Biochemist: The target is a bacterial SH3 domain-containing protein: MKMTKRIAIAMLAIGACVGTNGAYAKSAVDCTKLNTATSGPEDNFRPPASGTVIGAGRAYFYSAPDAQCMTKRTFIVPGDSVTVYKSHGRWYNIMYINGKTGEDFEGWVELGRVRLDGQYGAQ

The starting minibinder is: DIEERFLIKLKIVAKEFNLDEEFVWELFKRFLKQAANNGSNPPNSFFSDSDSSDSDSAMYKFMRAFIKVVKREYGLSDDEVDVMEDILFDDQ

This is the structural model for those sequences.
């Protein structure tokens, strides 16, 4: 029941009854805690899958699988290849590696921005 | 050659940590293909550019990133990863 949490779960609701939409949205998500909770003991893709970034423009990394957790500074672009470990709702947890620089980024990306291409090895 | 030396080190790591050698090698090959593909694209952060491509540094960073993928697949501890790195980056 996704609608049961629209107001009551905003535990930080100062001033009791709502009147301020921004307040409960701002205080509703602890991205560090959410990432820990959704990074559970096992990945959905074992072995990890390969994916290709699709869509238009930058696909930003999120620090947790929630729209409020956008990092704003790291992103991937259409045509990039990624390793996909886990899905949670409308999100993939992925790894990006750049062979020219050696830079790697790990984080959550919106599911609609990644097309799965296949899985490694054992399967 | 370099490929053979790396394969030897990979076999040592696989034995030490009870990993499936063939699976780890396939994972490495796919990861290398991803890295090459992404390296031909425009930089993905405001800090990256072609002038930072010190080949020794980039290769070392790539190997460390690959180790993260292996660590996650097999649930290795930080201490186990340290030992794995010692084996893989030993120039002897």
């Amino acid at each position: 029941m996704k609608m049961t949490k629209r107001i009551a779960i905003a535990m930080l609701a100062i001033g009791a009854c709502v009147g301020t939409n921004g307040a409960y949205a701002k205080s509703a998500v602890d991205c560090t805690k959410l990432n820990t909770a959704t990074s559970g003991p096992e990945d959905n893709f074992r072995p990890p899958a390969s994916g290709t970034v699709i869509g238009a423009g930058r696909a930003y990394f999120y620090s947790a699988p929630d729209a409020q957790c956008m990092t704003k500074r790291t992103f991937i672009v259409p045509g990039d290849s990624v390793t996909v470990y886990k899905s949670h709702g409308r999100w993939y947890n992925i790894m990006y590696i750049n062979g020219k620089t050696g830079e790697d980024f790990e984080g959550w990306v919106e599911l609609g921005r990644v097309r799965l291409d296949g899985q490694y090895g054992a399967q | 050659d370099i490929e053979e030396r790396f394969l030897i080190k990979l076999k040592i790591v696989a034995k030490e940590f009870n990993l499936d050698e063939e699976f780890v090698w396939e994972l490495f090959k796919r990861f290398l293909k991803q890295a090459a593909n992404n390296g031909s694209n425009p930089p993905n952060s405001f800090f990256s550019d072609s002038d930072s491509s010190d080949s020794d540094s980039a290769m070392y960073k790539f190997m460390r990133a690959f180790i993260k993928v292996v660590k996650r697949e097999y649930g290795l501890s930080d201490d186990e990863v340290d030992v794995m790195e010692d084996i893989l980056f030993d120039d002897q």

Structural biologist: All structures and binding effects here are computed by a model, not measured.

Biochemist: The first candidate carries F46Q and S48N in the binder's loop. F46 grazes target R73, and S48 has no lasting contact. Would they help or hurt the interaction?

Structural biologist: Neither, really, by the prediction. Neither new residue settles against the target, so there seems little to gain or lose. The starting design remains our template, the best so far.

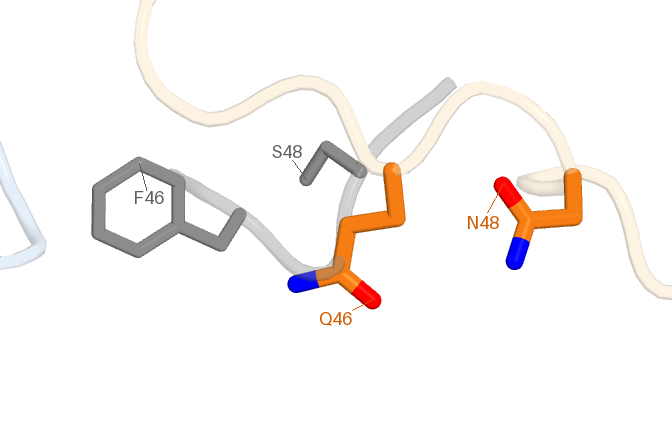
F46Q and S48N, with no target residue near enough to draw; close-ups show old side chains in gray, new ones in orange and target residues in blue. Each close-up shows one of several predicted models, with close polar atoms joined by dashes; the description keeps to bonds found in a majority of the models.

Biochemist: In helix 2, A35 lies against target I97, while N38 hydrogen-bonds to the backbone of target S81 and I97. How would binding shift with A35F and N38E?

Structural biologist: It would likely weaken. F35 only skims target G99 and K100, and E38 bonds to G99 instead. Asparagine's amide both donates and accepts hydrogen bonds, whereas glutamate only accepts, which may matter here, though the bulky phenylalanine could share the blame.

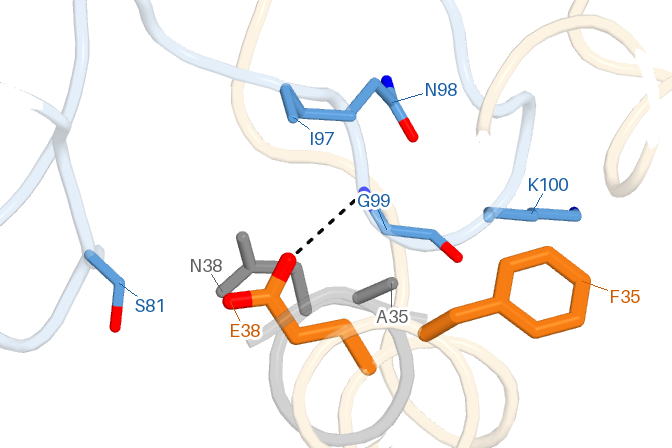
A35F and N38E, with target S81 and I97 through K100.

Biochemist: E26, in helix 2, brushes target Y120, and K61, in helix 3, rests on target G102. After E26D and K61N, how well does this binder bind?

Structural biologist: Probably better than before. D26 hydrogen-bonds to the backbone of target G121, and N61 to that of T101. Short polar side chains may suit these exposed backbone groups. The binder's loop also settles onto target F75 and I76. I can't divide the credit, and both mutations enter the template.

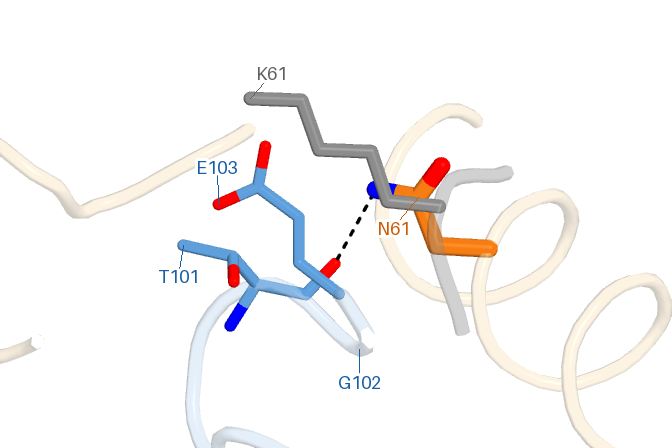
K61N, with target T101, G102 and E103.

Biochemist: Q34, in helix 2, hydrogen-bonds to target V82 and T83. In this template, F46 nestles among target F61, T74, I76, Y96 and F105. Would Q34L with F46G help or hurt?

Structural biologist: Hurt, the model predicts. L34 lies against target S81 and V82, but its side chain cannot hydrogen-bond, and G46 leaves the hydrophobic pocket empty. Either loss could be responsible.

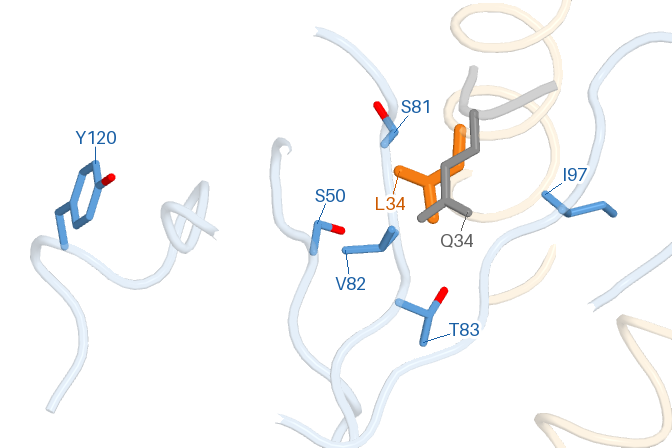
Q34L, with target S81, V82, T83 and Y120.

Biochemist: The loop's N41 bonds to target G79 and D80, and R72, in helix 3, forms a salt bridge with target D43. What would N41M and R72P do to binding?

Structural biologist: It would likely weaken sharply. The binder shifts position, with M41 just reaching target G99 and P72 just reaching target S39. The polar links disappear, and proline, lacking a backbone NH, probably disturbs the helix.

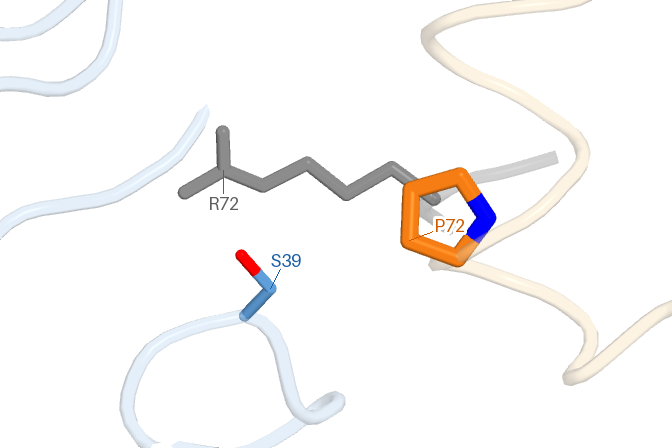
R72P, with target S39.

Biochemist: In the loop, P43 grazes target V77, and F46 fills its pocket. How well does the binder do after P43S and F46Y?

Structural biologist: Probably less well than before. S43 meets target V77, but Y46 leaves the pocket for target F75. The added hydroxyl may fit poorly there, or the loop may miss proline's stiffness.

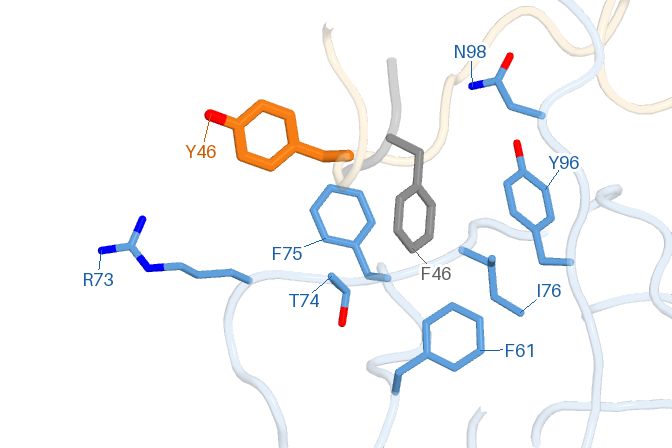
F46Y, with target F61, F75, I76 and Y96.

Biochemist: F31, in helix 2, leans on target I97, and the loop's S45 hydrogen-bonds to the backbone of target F75. Would F31I and S45V help or hurt?

Structural biologist: They are predicted to hurt. I31 still reaches I97, while V45 touches F75 without the hydrogen bonds. Serine's hydroxyl may help fasten the loop, although helix 2 also loses contacts with target Y120.

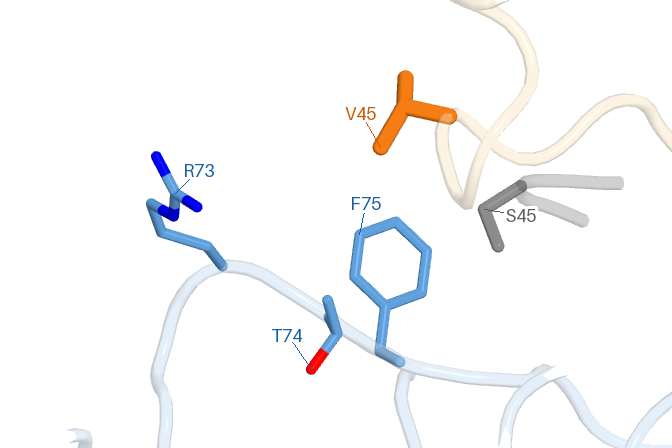
S45V, with target R73, T74 and F75.

Biochemist: R30, in helix 2, bonds to the backbone of target G118, Q119 and A122. How would binding shift with R30N plus F46H at the pocket?

Structural biologist: It would likely weaken. N30 keeps a contact with target Y120 but seems too short for those bonds. The more polar H46 only brushes target T74, so both sites give something up.

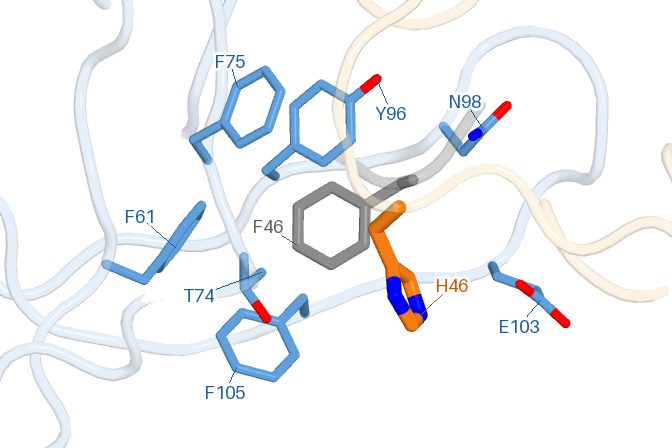
F46H, with target F61, T74, Y96 and F105.

Biochemist: G39, in helix 2, skims target G99 and K100, while A65, in helix 3, sits against target I97 and D104. After G39I and A65N, how well does it bind?

Structural biologist: Probably far less well. I39 presses on G99 and K100, and N65 bonds to the backbone of target G102, but the binder's K68 loses its packing against target M95 and D104. I suspect the larger residues crowd a close fit.

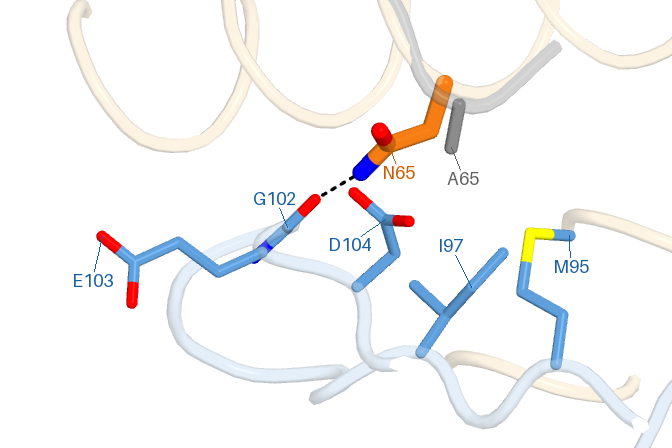
A65N, with target M95, I97, G102 and D104.

Biochemist: Take G39 again, beside target G99, and N41, bonded to target G79 and D80. Would G39T and N41R help or hurt?

Structural biologist: Hurt, in the prediction. T39 meets G99 and R41 forms a salt bridge with D80, but the G79 bond goes, and the binder's N44 slips off target I76 and V77. A new charge pair apparently cannot make up for a less snug loop.

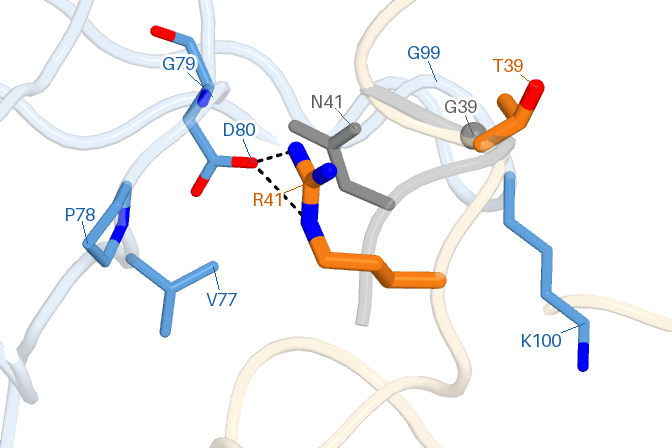
G39T and N41R, with target V77, G79, D80 and G99.

Biochemist: A35 now only grazes target G99, and F62, in helix 3, covers target I97 and G102. How would binding shift with A35L and F62I?

Structural biologist: It would probably strengthen. L35 rests against G99, I62 keeps the I97 contact, and the binder's A65 now reaches target M95. Trading bulk between the helices may seat them better on this hydrophobic patch. Both mutations join the template.

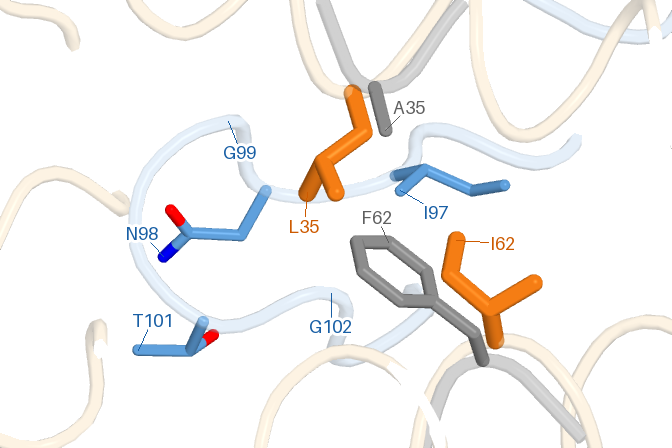
A35L and F62I, with target I97, G99 and G102.

Biochemist: N38 bonds to the backbone of target S81 and I97, and the loop's N44 to target D80 and Y96. How well does the binder bind after N38G and N44A?

Structural biologist: Probably less well than before. G38 merely skims target G99 and K100, and A44 finds no stable partner. Removing both amides strips away hydrogen bonds that likely hold the helix and loop in place.

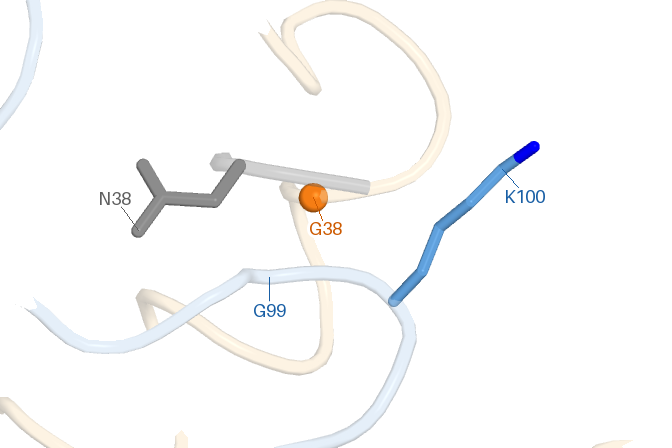
N38G, with target G99 and K100.

Biochemist: In helix 3, A65 touches target M95, I97 and D104, and K68 forms a salt bridge with D104. Would A65P and K68E help or hurt?

Structural biologist: Hurt badly, by the prediction. The model cannot place this binder reliably, so I can't describe new contacts. Proline may kink the helix, and glutamate would face a like charge at D104.

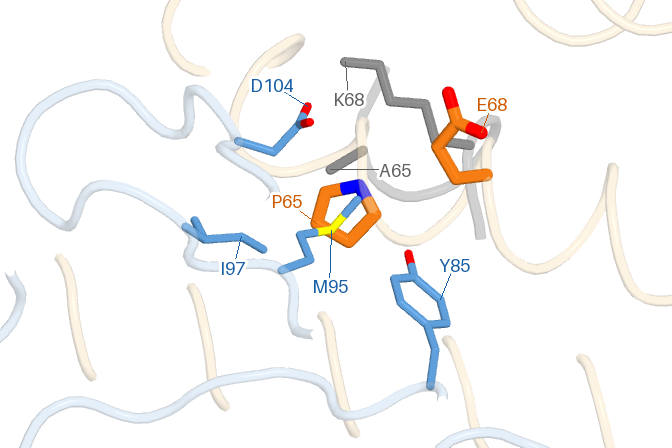
A65P and K68E, with target Y85, M95, I97 and D104.

Biochemist: The loop's P42 brushes target V77, and K68 lies along target M95 as it pairs with D104. What happens to binding with P42A and K68N?

Structural biologist: It would likely weaken. A42 makes no lasting contact, and N68 hydrogen-bonds to D104 but misses M95. Lysine's length and charge both seem useful, though losing the proline may contribute.

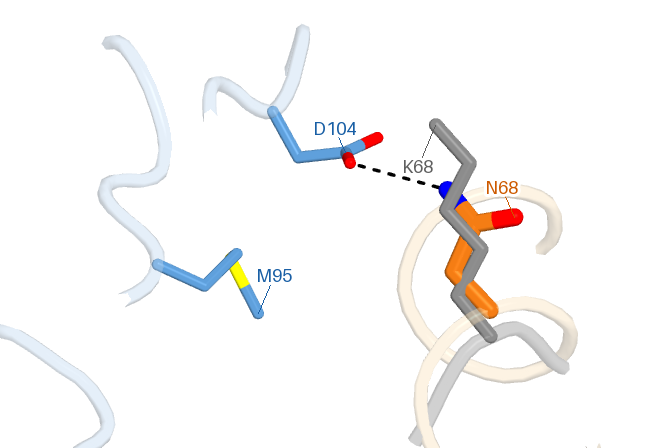
K68N, with target M95 and D104.

Biochemist: F46 occupies its pocket, and A58, in helix 3, lightly touches target T101 and G102. After F46L and A58G, how well does it bind?

Structural biologist: Probably about as well as before, so the template stays. G58 keeps those light touches, yet L46 has no stable contact. The contacts don't explain this tolerance, and it cautions against blaming the earlier setbacks on the empty pocket alone.

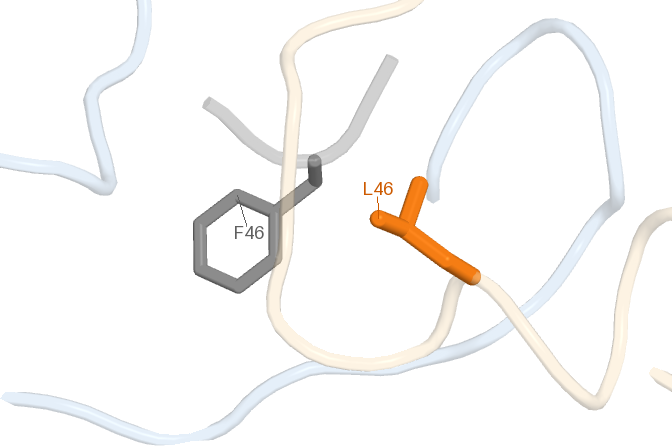
F46L, with no target residue near enough to draw.

Biochemist: Q34 now hydrogen-bonds to target T83 and Y120, and F46 is still among the pocket's aromatics. Would Q34L with F46Y help or hurt?

Structural biologist: They are expected to hurt a great deal. L34 retains only target S81, and Y46 moves out to target N98. Since the pocket can be vacated at little cost, I suspect glutamine's lost bonds, but neither mutation appears alone.

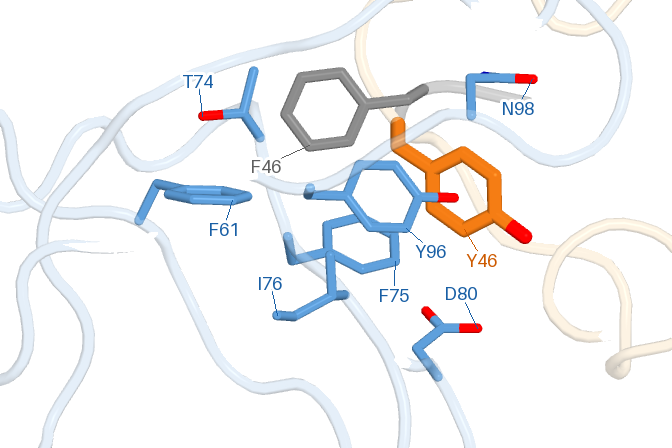
F46Y, with target F61, I76, Y96 and N98.

Biochemist: The loop's S52 rests on target T101, and N61 bonds to that residue's backbone while touching target G102 and E103. How would binding shift with S52G and N61D?

Structural biologist: It would likely weaken greatly. G52 just grazes target K100, D61 keeps only G102, and the binder's D26 loses target G121. Aspartate cannot donate a hydrogen bond as asparagine does and may be repelled by E103, while glycine may loosen the loop.

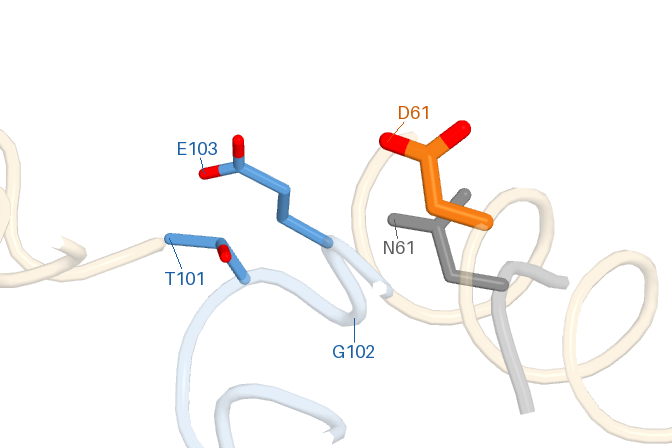
N61D, with target T101, G102 and E103.

Biochemist: Which design comes out best overall?

Structural biologist: The template carrying E26D, A35L, K61N and F62I, predicted with a confident interface to bind far better than the start: DIEERFLIKLKIVAKEFNLDEEFVWDLFKRFLKQLANNGSNPPNSFFSDSDSSDSDSAMYNIMRAFIKVVKREYGLSDDEVDVMEDILFDDQ

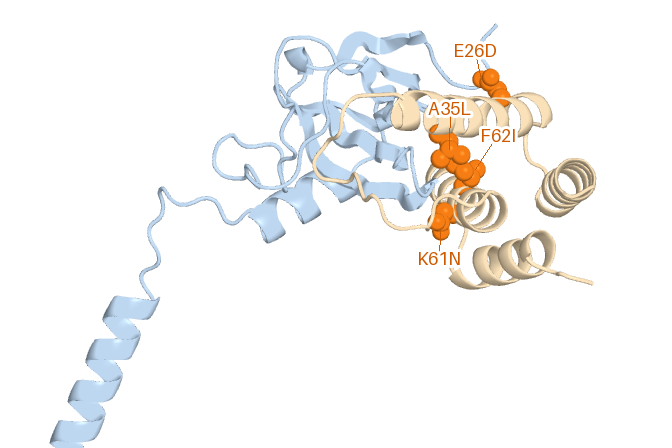
The final complex, with the target in pale blue, the binder in pale orange and side chains that differ from the start as orange spheres.

Biochemist: What does this target want from a binder?

Structural biologist: The predictions favor a hydrophobic center with polar anchors around it, although paired mutations leave each residue's share uncertain. Binder F31, L35, I62 and a small A65 cover target M95, I97 and G99. Amides at binder positions 34, 38, 41, 44 and 61, with S45, supply hydrogen bonds, many to the target's backbone. Binder D26 and a long R30 hold the region around target Y120, while positive K68 and R72 meet target D104, D43 and E106. Binder F46 fits the aromatic pocket, though leucine appears tolerable at that position.

The predictions disfavor prolines in helix 3, acids at binder positions 61 and 68, extra bulk at 39 and 65, and trading the polar anchors for side chains that cannot make their hydrogen bonds.